# Side-chain changes in a nanobody designed against a Eubacteriales acylphosphatase

The target is an acylphosphatase from Eubacteriales.

Target sequence: MVIRKHYYVDGRVQGVGFRYRAYYVAQNYGLTGYAINLDDGRVELEVQGEQALVDSFLDKVEEGHFIRIDSFEARSMPVNPDDNQFYID

Starting nanobody, numbered sequentially along the chain: QVQLQESGGGLVQPGGSLRLSCAASGSFSSSGVMGWYRQAPGKQRELVAAIDPEGDTDYADSVKGRFTISRDNAKNTVYLQMNSLKPEDTAVYYCTAFDFFSNESYWGQGTQVTVSS

This is the structural model for those sequences.
């Protein structure tokens, strides 16, 4: 089942490779969406694809020892069938 | 395989400065985050500073304004300029890196920094 989720992610998430990890995990899992740094220190993220992979996404991104997710806000989103890439800004 | 080699540690008086360097060899290039962890005796290892390939940084609150991380991607080398050193900065400092593509973590052997009169 394909799902889409929106996140605001807080913690040690800027300057530590979060957006780059998100990009490579998304490429490996075949997921689409985006990750961007917000001026308030959070990362805004949308991820779309197979439900099990979307549900494991943040845990996979956090692997290693630089990224630390302290909290996040999650929201289900309508699937966008035209979405065909994962980009970072 | 990737090897990390630290240099620049030593003994320094409070208020002094040291510059740590760490060179990465092997297959690691500019495709990861590099940084420094430290561990004082009896304490957990803590992140001191990190720098991503575009130069965005993060610092532990205890070192902000005193320490500066920088990186030379052409040399695969990361630096930590440590100013206004305090006895509380005494620790073994570990160079470390994470490769975004291979999902691999790398650690140096550590270099001792001692801040004492």
């Amino acid at each position: 089942m394909v799902i889409r989720k929106h996140y605001y992610v807080d913690g040690r998430v800027q300057g530590v490779g979060f957006r780059y990890r998100a990009y490579y995990v998304a490429q490996n899992y075949g997921l689409t969406g985006y990750a961007i740094n917000l001026d308030d220190g959070r990362v805004e993220l949308e991820v779309q694809g197979e439900q099990a992979l979307v549900d494991s996404f943040l845990d996979k991104v956090e692997e290693g020892h630089f990224i630390r997710i302290d909290s996040f806000e999650a929201r289900s989103m309508p699937v966008n069938p035209d979405d065909n890439q994962f980009y970072i800004d | 395989q990737v090897q990390l080699q630290e240099s620049g540690g030593g003994l320094v008086q409070p208020g002094g400065s040291l510059r740590l360097s760490c060179a990465a060899s092997g297959s690691f290039s500019s495709s990861g985050v590099m940084g420094w962890y430290r561990q004082a005796p009896g304490k957990q290892r803590e992140l001191v500073a990190a720098i991503d390939p575009e130069g965005d940084t993060d610092y532990a609150d205890s070192v902000k304004g005193r320490f500066t991380i920088s990186r030379d991607n052409a040399k695969n080398t990361v630096y930590l300029q440590m100013n206004s050193l305090k006895p509380e900065d005494t620790a073994v400092y570990y160079c470390t890196a994470f490769d975004f593509f291979s999902n691999e973590s790398y650690w140096g052997q550590g270099t001792q920094v001692t801040v004492s009169s």

All structures and effects on binding described here come from computational prediction of the complexes, not from measurement.

## 1. Binder positions 33 and 100

The first step changes Val33 to Thr in CDR1 and Phe100 to Trp in CDR3. Val33 rests against target Val16 and Phe66, while Phe100 contacts target Gly17, Tyr20, Arg21 and Tyr24.

The pair is predicted to be neutral, and the starting design remains the baseline. Both replacements preserve these contacts. Thr33 adds a hydrogen bond to the target's Val16 backbone, perhaps offset by binder Pro53 leaving target Tyr20.

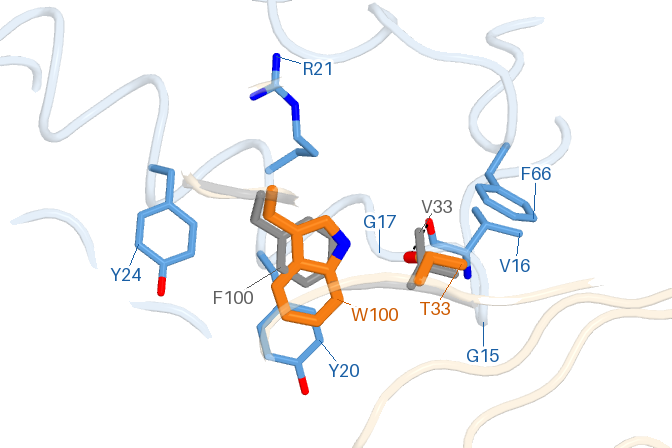
Val33 to Thr and Phe100 to Trp near target Val16, Tyr20, Arg21, Tyr24 and Phe66, with old side chains gray, new ones orange and target residues blue. The close-ups each come from a single predicted structure, whose polar contacts are dashed; only those that persist from model to model count as bonds in the text.

## 2. Binder positions 50 and 100

Ala50, a CDR2 residue touching target Phe66, is changed to Ser, together with Phe100 to Ile.

The calculation strongly disfavors this step. Ser50 gains a hydrogen bond to the target's Gly15 backbone, but Ile100 loses target Gly17 and Tyr24, along with the backbone hydrogen bond to Arg21. The branched side chain may fit this helical surface poorly, although Ser50 could also contribute.

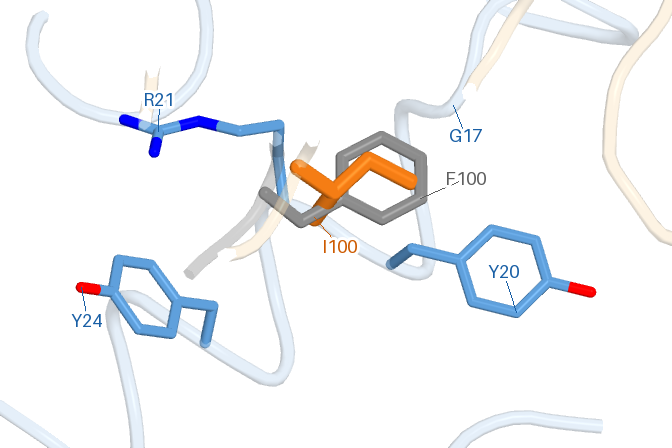
Phe100 to Ile beside target Gly17, Tyr20, Arg21 and Tyr24.

## 3. Binder positions 33 and 58

Val33 to Thr returns, now with Asp58 to Asn. Asp58 lies in CDR2, against target Arg12 and Val16.

The result is a better predicted binder and becomes the baseline. Thr33 again bonds to the target's Val16 backbone, while Asn58 adds contact with target Gly15 and a hydrogen bond to the Gln14 backbone. Unlike aspartate, an amide can donate to a backbone carbonyl, which may suit this loop; neither change is tested alone.

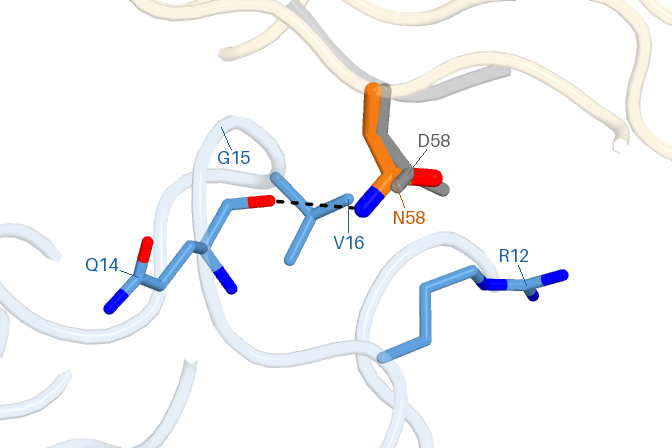
Asp58 to Asn beside target Arg12, Gln14, Gly15 and Val16.

## 4. Binder positions 54 and 105

This step makes Glu54 to Pro in CDR2 and Ser105 to His in CDR3. Glu54 forms a salt bridge with target Arg19 and hydrogen-bonds to Tyr20; Ser105 hydrogen-bonds to target His65.

The predicted effect is negative. His105 keeps its bond and adds one to the target's Glu63 backbone. However, Pro54 retains only nonpolar contact with target Tyr20, and binder Asp52 loses Arg19 and Tyr20, suggesting that proline disturbs CDR2.

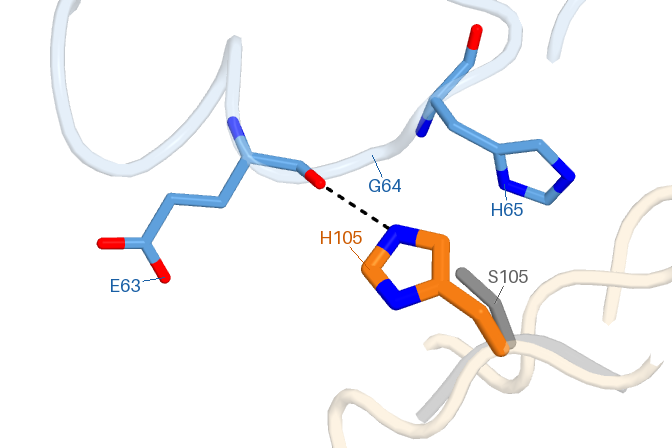
Ser105 to His beside target Glu63, Gly64 and His65.

## 5. Binder positions 50 and 100

Ala50 to Asn alters the small residue facing target Phe66, and Phe100 to Leu replaces the ring lying along target Tyr20 and Tyr24.

This variant is a much poorer predicted binder. Its placement on the target is too uncertain for contacts to be interpreted. A polar group crowded against Phe66 and the loss of the ring are both possible causes.

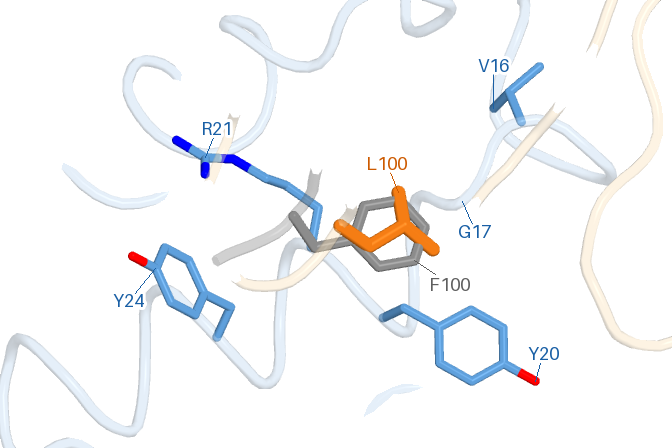
Phe100 to Leu with target Val16, Gly17, Tyr20, Arg21 and Tyr24.

## 6. Binder positions 54 and 56

Glu54 to Lys and Asp56 to Asn replace CDR2 residues that each form a salt bridge with target Arg19.

The calculation is indifferent, so the baseline stands. Lys54 still leans on target Tyr20, whereas Asn56 only grazes Gly15 and Arg19. These salt bridges appear dispensable, possibly because binder Asp52 also pairs with Arg19.

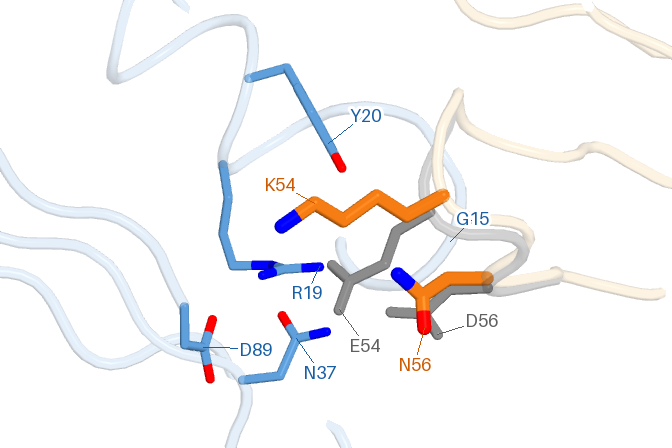
Glu54 to Lys and Asp56 to Asn near target Gly15, Arg19, Tyr20 and Asn37.

## 7. Binder positions 100 and 103

Within CDR3, Phe100 to Met is combined with Asn103 to Arg. Phe100 spans target Gly17, Tyr20 and Tyr24, and Asn103 hydrogen-bonds to target Arg21 and Glu63.

The step is predicted to be deleterious. Met100 retains only Tyr20. Arg103 reaches target Tyr24 and forms a salt bridge with Glu63, but brings its positive charge close to Arg21. Reduced packing and repulsion may both contribute.

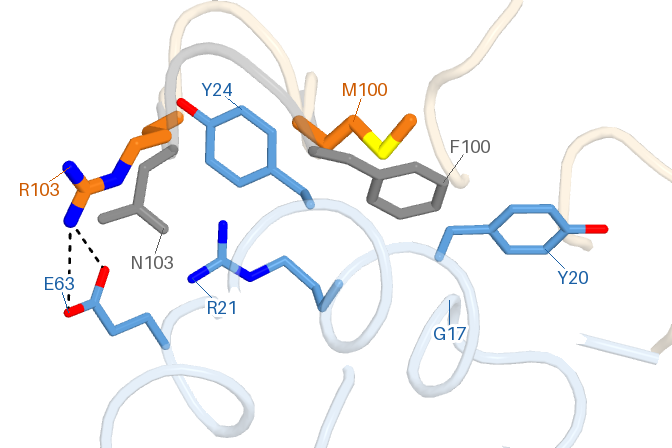
Phe100 to Met and Asn103 to Arg near target Tyr20, Arg21, Tyr24 and Glu63.

## 8. Binder positions 31 and 100

Ser31, a CDR1 residue at the fringe of target Tyr24, is changed to Asp. Phe100, whose backbone hydrogen-bonds to target Arg21, is changed to Pro.

The calculation favors this pair, which enters the baseline. Asp31 contacts target Tyr20 and Tyr24 and hydrogen-bonds to the latter. Pro100 sits against both tyrosines and Arg21, preserving the backbone bond. Its compact ring may stiffen CDR3 while leaving room for Asp31, but their contributions cannot be separated.

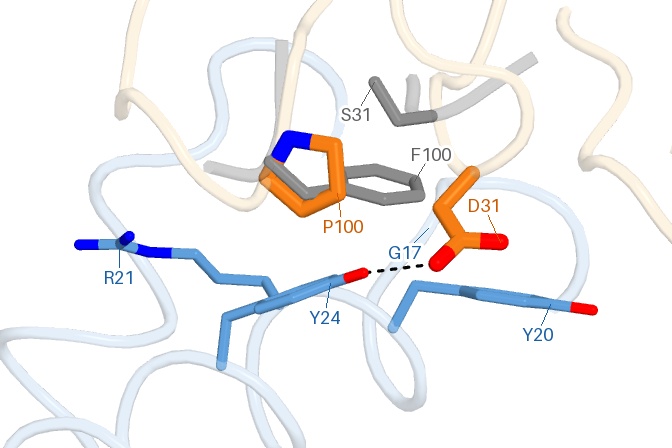
Ser31 to Asp and Phe100 to Pro beside target Gly17, Tyr20, Arg21 and Tyr24.

## 9. Binder positions 35 and 101

The next changes are Gly35 to Val in CDR1 and Phe101 to Leu in CDR3. Gly35 scarcely reaches target Phe66, and Phe101 rests on target Tyr24.

Here the predicted effect is strongly negative. Leu101 keeps Tyr24 and Val35 meets Phe66, but binder Thr33 loses Phe66, and framework Tyr37 loses its hydrogen bonds to target Arg12 and the His65 backbone. Added bulk at position 35 probably pushes this loop away.

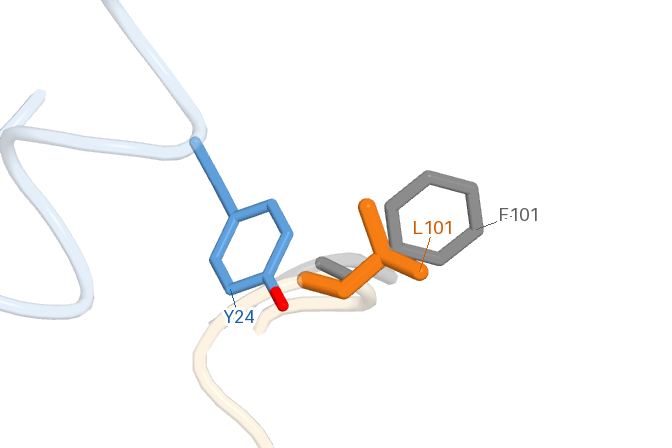
Phe101 to Leu beside target Tyr24.

## 10. Binder positions 58 and 100

Asn58 to Asp and Pro100 to Phe restore starting residues. In the baseline, Asn58 bonds to the target's Gln14 backbone, and Pro100 bonds through its own backbone to target Arg21.

The reversion gives a poorer predicted binder. Both hydrogen bonds disappear, Asp58 leaves target Arg12, and binder Asp31 loses target Tyr20. At least one of Asn58 and Pro100 therefore seems to contribute to the baseline.

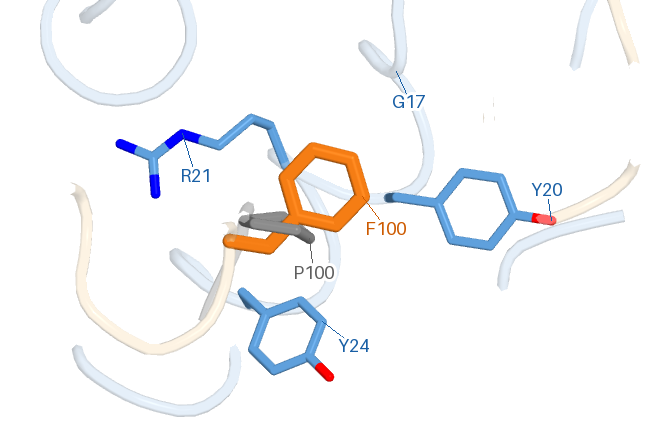
Pro100 to Phe beside target Gly17, Tyr20, Arg21 and Tyr24.

## 11. Binder positions 52 and 57

CDR2 receives Asp52 to Tyr and Thr57 to Ile. Asp52 touches target Gly15 and Tyr20 and pairs with Arg19; Thr57 only brushes target Gln14 and Gly15.

This combination is strongly disfavored by the calculation, and no reliable binding arrangement emerges. Given its closer involvement, position 52 is the likelier cause, since tyrosine removes the charge and adds a bulky ring.

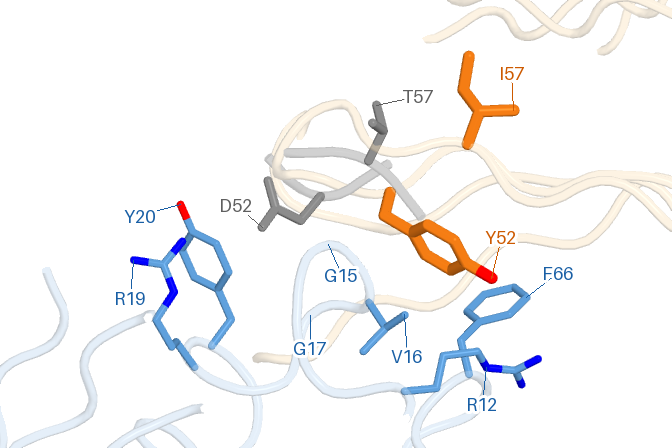
Asp52 to Tyr and Thr57 to Ile with target Gly15, Val16, Gly17, Arg19 and Tyr20.

## 12. Binder positions 56 and 103

Asp56 to Phe and Asn103 to Phe put rings at polar sites. Asp56 engages target Arg19 and Asn37, while Asn103 bridges target Arg21 and Glu63.

The changes are predicted to be deleterious. Phe56 lies against Arg19, and Phe103 against Arg21 and Glu63, but neither can hydrogen-bond. Since step 6 tolerates losing the Asp56 salt bridge, position 103 may matter more.

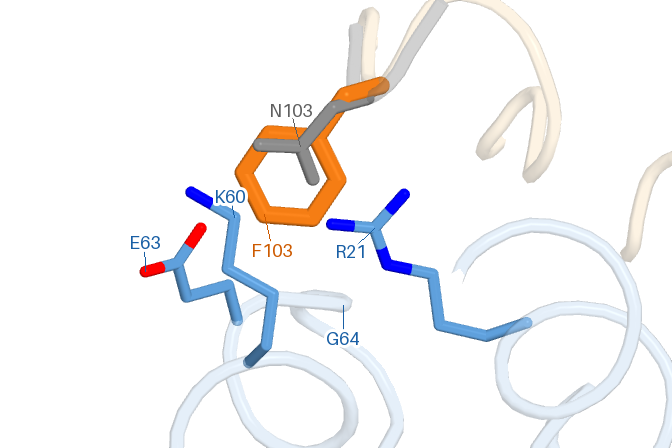
Asn103 to Phe beside target Arg21, Glu63 and Gly64.

## 13. Binder positions 96 and 100

Thr96 to Arg is paired with Pro100 to Thr. In CDR3, Thr96 hydrogen-bonds to target His65 and touches Phe66, while Pro100 meets target Tyr20, Arg21 and Tyr24.

A much poorer predicted binder results, with no dependable model of the complex. Arginine may be too long for the space beside His65, and threonine lacks proline's backbone constraint.

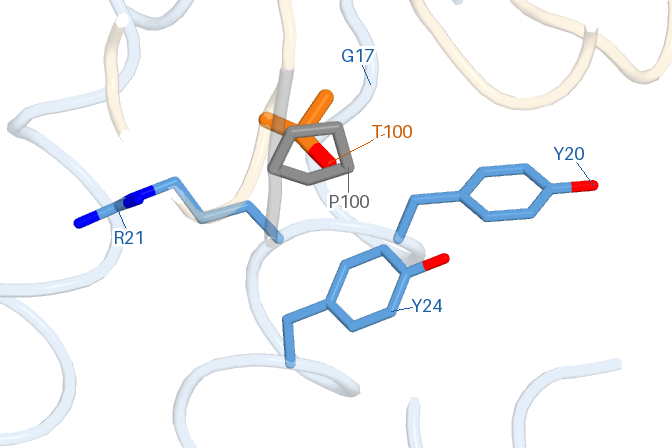
Pro100 to Thr with target Gly17, Tyr20, Arg21 and Tyr24.

## 14. Binder positions 54 and 98

Glu54 to Asp shortens a partner of target Arg19. Phe98 to Tyr adds a hydroxyl to the CDR3 ring contacting target Arg21 and Glu63 through Phe66.

The predicted effect is negligible, and neither change is kept. Asp54 preserves the salt bridge. Tyr98 leaves Glu63 and hydrogen-bonds to Arg21 as binder Asn103 loses its own bond there, apparently an even exchange.

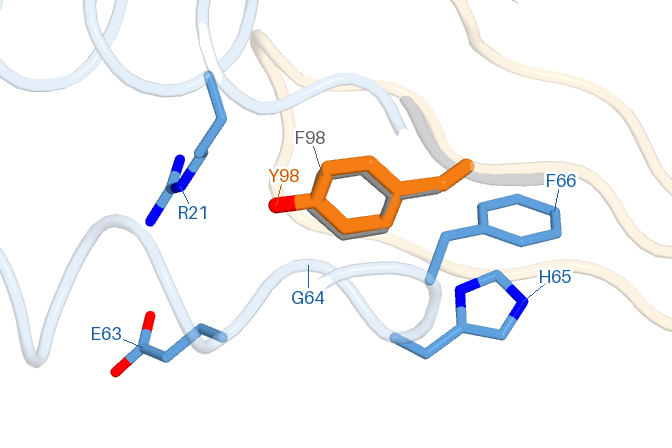
Phe98 to Tyr among target Arg21, Glu63, Gly64, His65 and Phe66.

## 15. Binder positions 56 and 101

Asp56 to Tyr replaces a partner of target Arg19 and Asn37, and Phe101 to Glu replaces a ring lying on target Tyr24.

This step is predicted to be neutral and is not carried forward. Tyr56 contacts Asn37 without the earlier polar bonds, and Glu101 still touches Tyr24. Such tolerance suggests that both positions are peripheral.

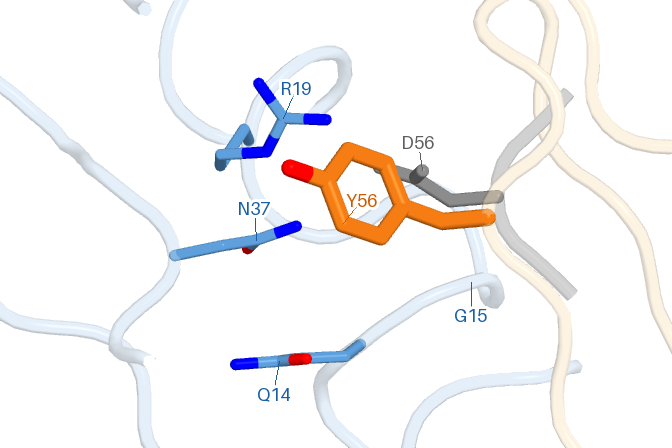
Asp56 to Tyr near target Gln14, Gly15, Arg19 and Asn37.

## 16. Binder positions 31 and 57

This step introduces Asp31 to Tyr and Thr57 to Phe. Asp31 touches target Tyr20 and hydrogen-bonds to Tyr24, whereas Thr57 makes only marginal contact with target Gln14 and Gly15.

The calculation disfavors the pair. Phe57 remains marginal, while Tyr31 stays against Tyr24 but loses the hydrogen bond and Tyr20. The short carboxylate probably fits this site better.

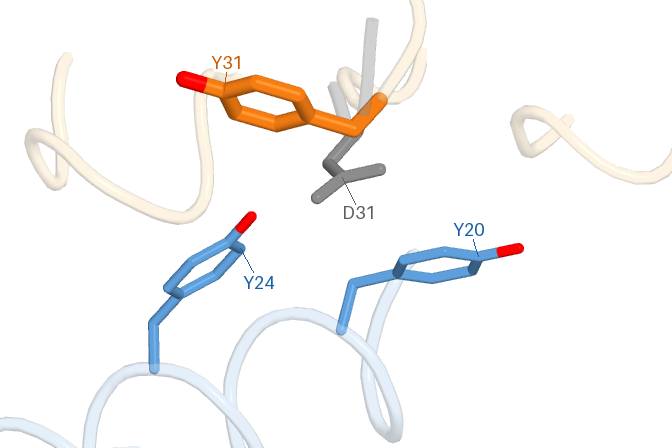
Asp31 to Tyr beside target Tyr20 and Tyr24.

## 17. Binder positions 100 and 105

Pro100 to Leu alters the contact with the target helix bearing Tyr20, Arg21 and Tyr24. It accompanies Ser105 to Tyr, next to target His65.

The predicted effect is markedly negative. Tyr105 spreads across target Gly64, His65 and Phe66 and bonds to the Glu63 backbone, but Leu100 keeps only Tyr24 and binder Asp31 loses both tyrosines. Either change could be shifting the binder off the helix.

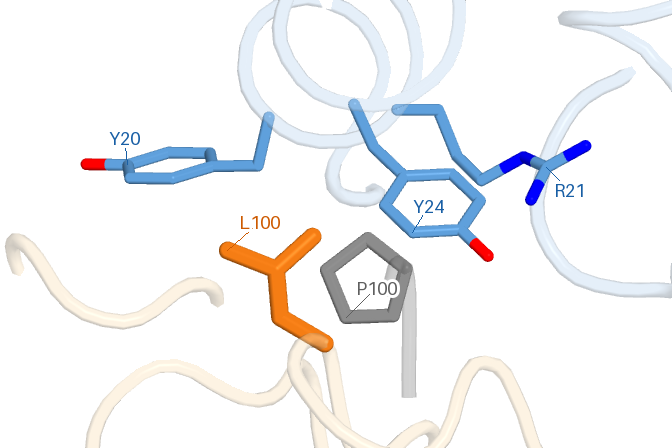
Pro100 to Leu beside target Tyr20, Arg21 and Tyr24.

## 18. Binder positions 35 and 100

Gly35 to Phe enlarges a residue just within reach of target Phe66, and Pro100 to Tyr enlarges the one facing target Tyr20, Arg21 and Tyr24.

The step is predicted to be highly deleterious. Phe35 meets target Val16 and Phe66, and Tyr100 keeps proline's contacts and adds Gly17, yet binder Asp31 loses both target tyrosines. As in step 9, filling position 35 may wedge the partners apart, though Tyr100 could also displace Asp31.

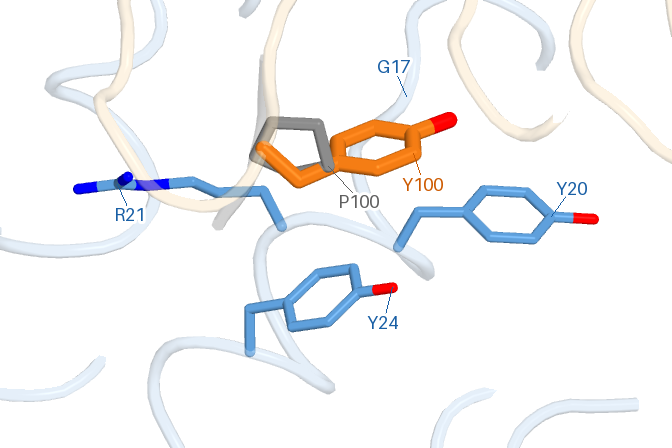
Pro100 to Tyr beside target Gly17, Tyr20, Arg21 and Tyr24.

## 19. Binder positions 52 and 103

Asp52 to Glu lengthens a partner of target Arg19, and Asn103 to Lys replaces the link between target Arg21 and Glu63.

The calculation finds little difference, leaving the baseline unchanged. Glu52 keeps its salt bridge and hydrogen-bonds to the target backbone from Gly15 to Gly17, while binder Glu54 loses Arg19 and Tyr20. Lys103 pairs with Glu63 but leaves Arg21. Gains and losses seem to cancel.

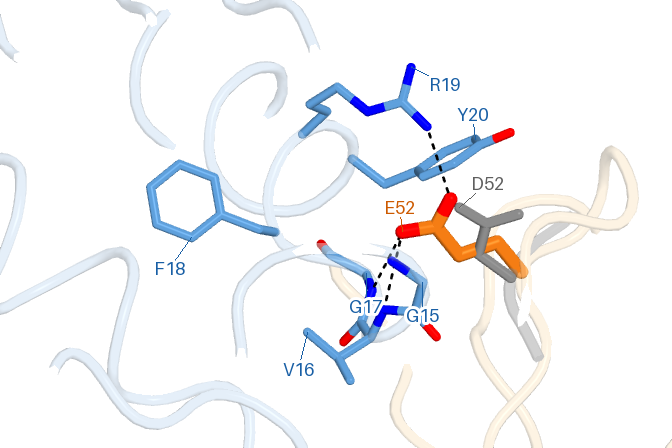
Asp52 to Glu beside target Gly15, Val16, Gly17, Arg19 and Tyr20.

## The resulting design and the target's preferences

The best design is that of step 8, carrying Ser31 to Asp, Val33 to Thr, Asp58 to Asn and Phe100 to Pro. It is a far better predicted binder than the starting nanobody, and its interface is modelled with confidence.

Final sequence: QVQLQESGGGLVQPGGSLRLSCAASGSFSSDGTMGWYRQAPGKQRELVAAIDPEGDTNYADSVKGRFTISRDNAKNTVYLQMNSLKPEDTAVYYCTAFDPFSNESYWGQGTQVTVSS

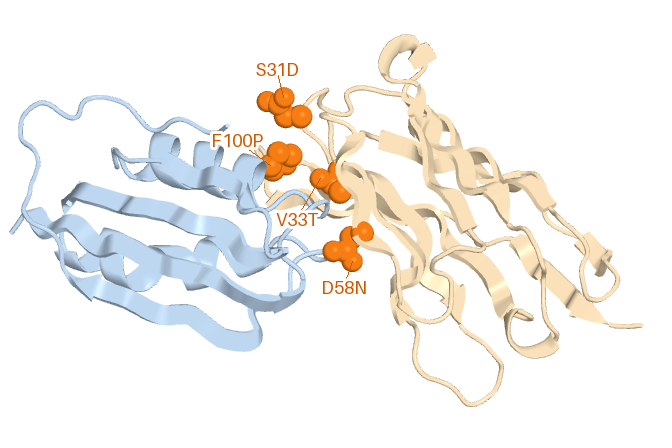
The final complex, with the target pale blue, the binder pale orange and side chains that differ from the start as orange spheres.

Around target His65 and Phe66, the predictions favor keeping the close fit of binder Thr33, Tyr37, Leu47, Ala50, Thr96, Phe98 and Trp107, with Tyr tolerated at 98. Gly35 and Ala50 are best left small and Thr96 unchanged, although every replacement there comes with a second change.

On the target helix carrying Tyr20, Arg21 and Tyr24, they favor binder Pro100 together with Asp31. Phe and Trp at 100 are comparable in the starting context, while every variant with Ile, Leu, Met, Thr or Tyr there is disfavored.

Along the target's Gln14 to Gly17 loop, the favored partners are hydrogen-bonding residues, binder Thr33 and Asn58, with an acid at 52 for target Arg19. Binder position 103 appears to suit Asn or Lys rather than Arg or Phe. Positions 54, 56 and 101 are more permissive, apart perhaps from proline at 54. Overall, the predictions favor compact side chains that add hydrogen bonds, and disfavor bulk that gains local contact while displacing its neighbors.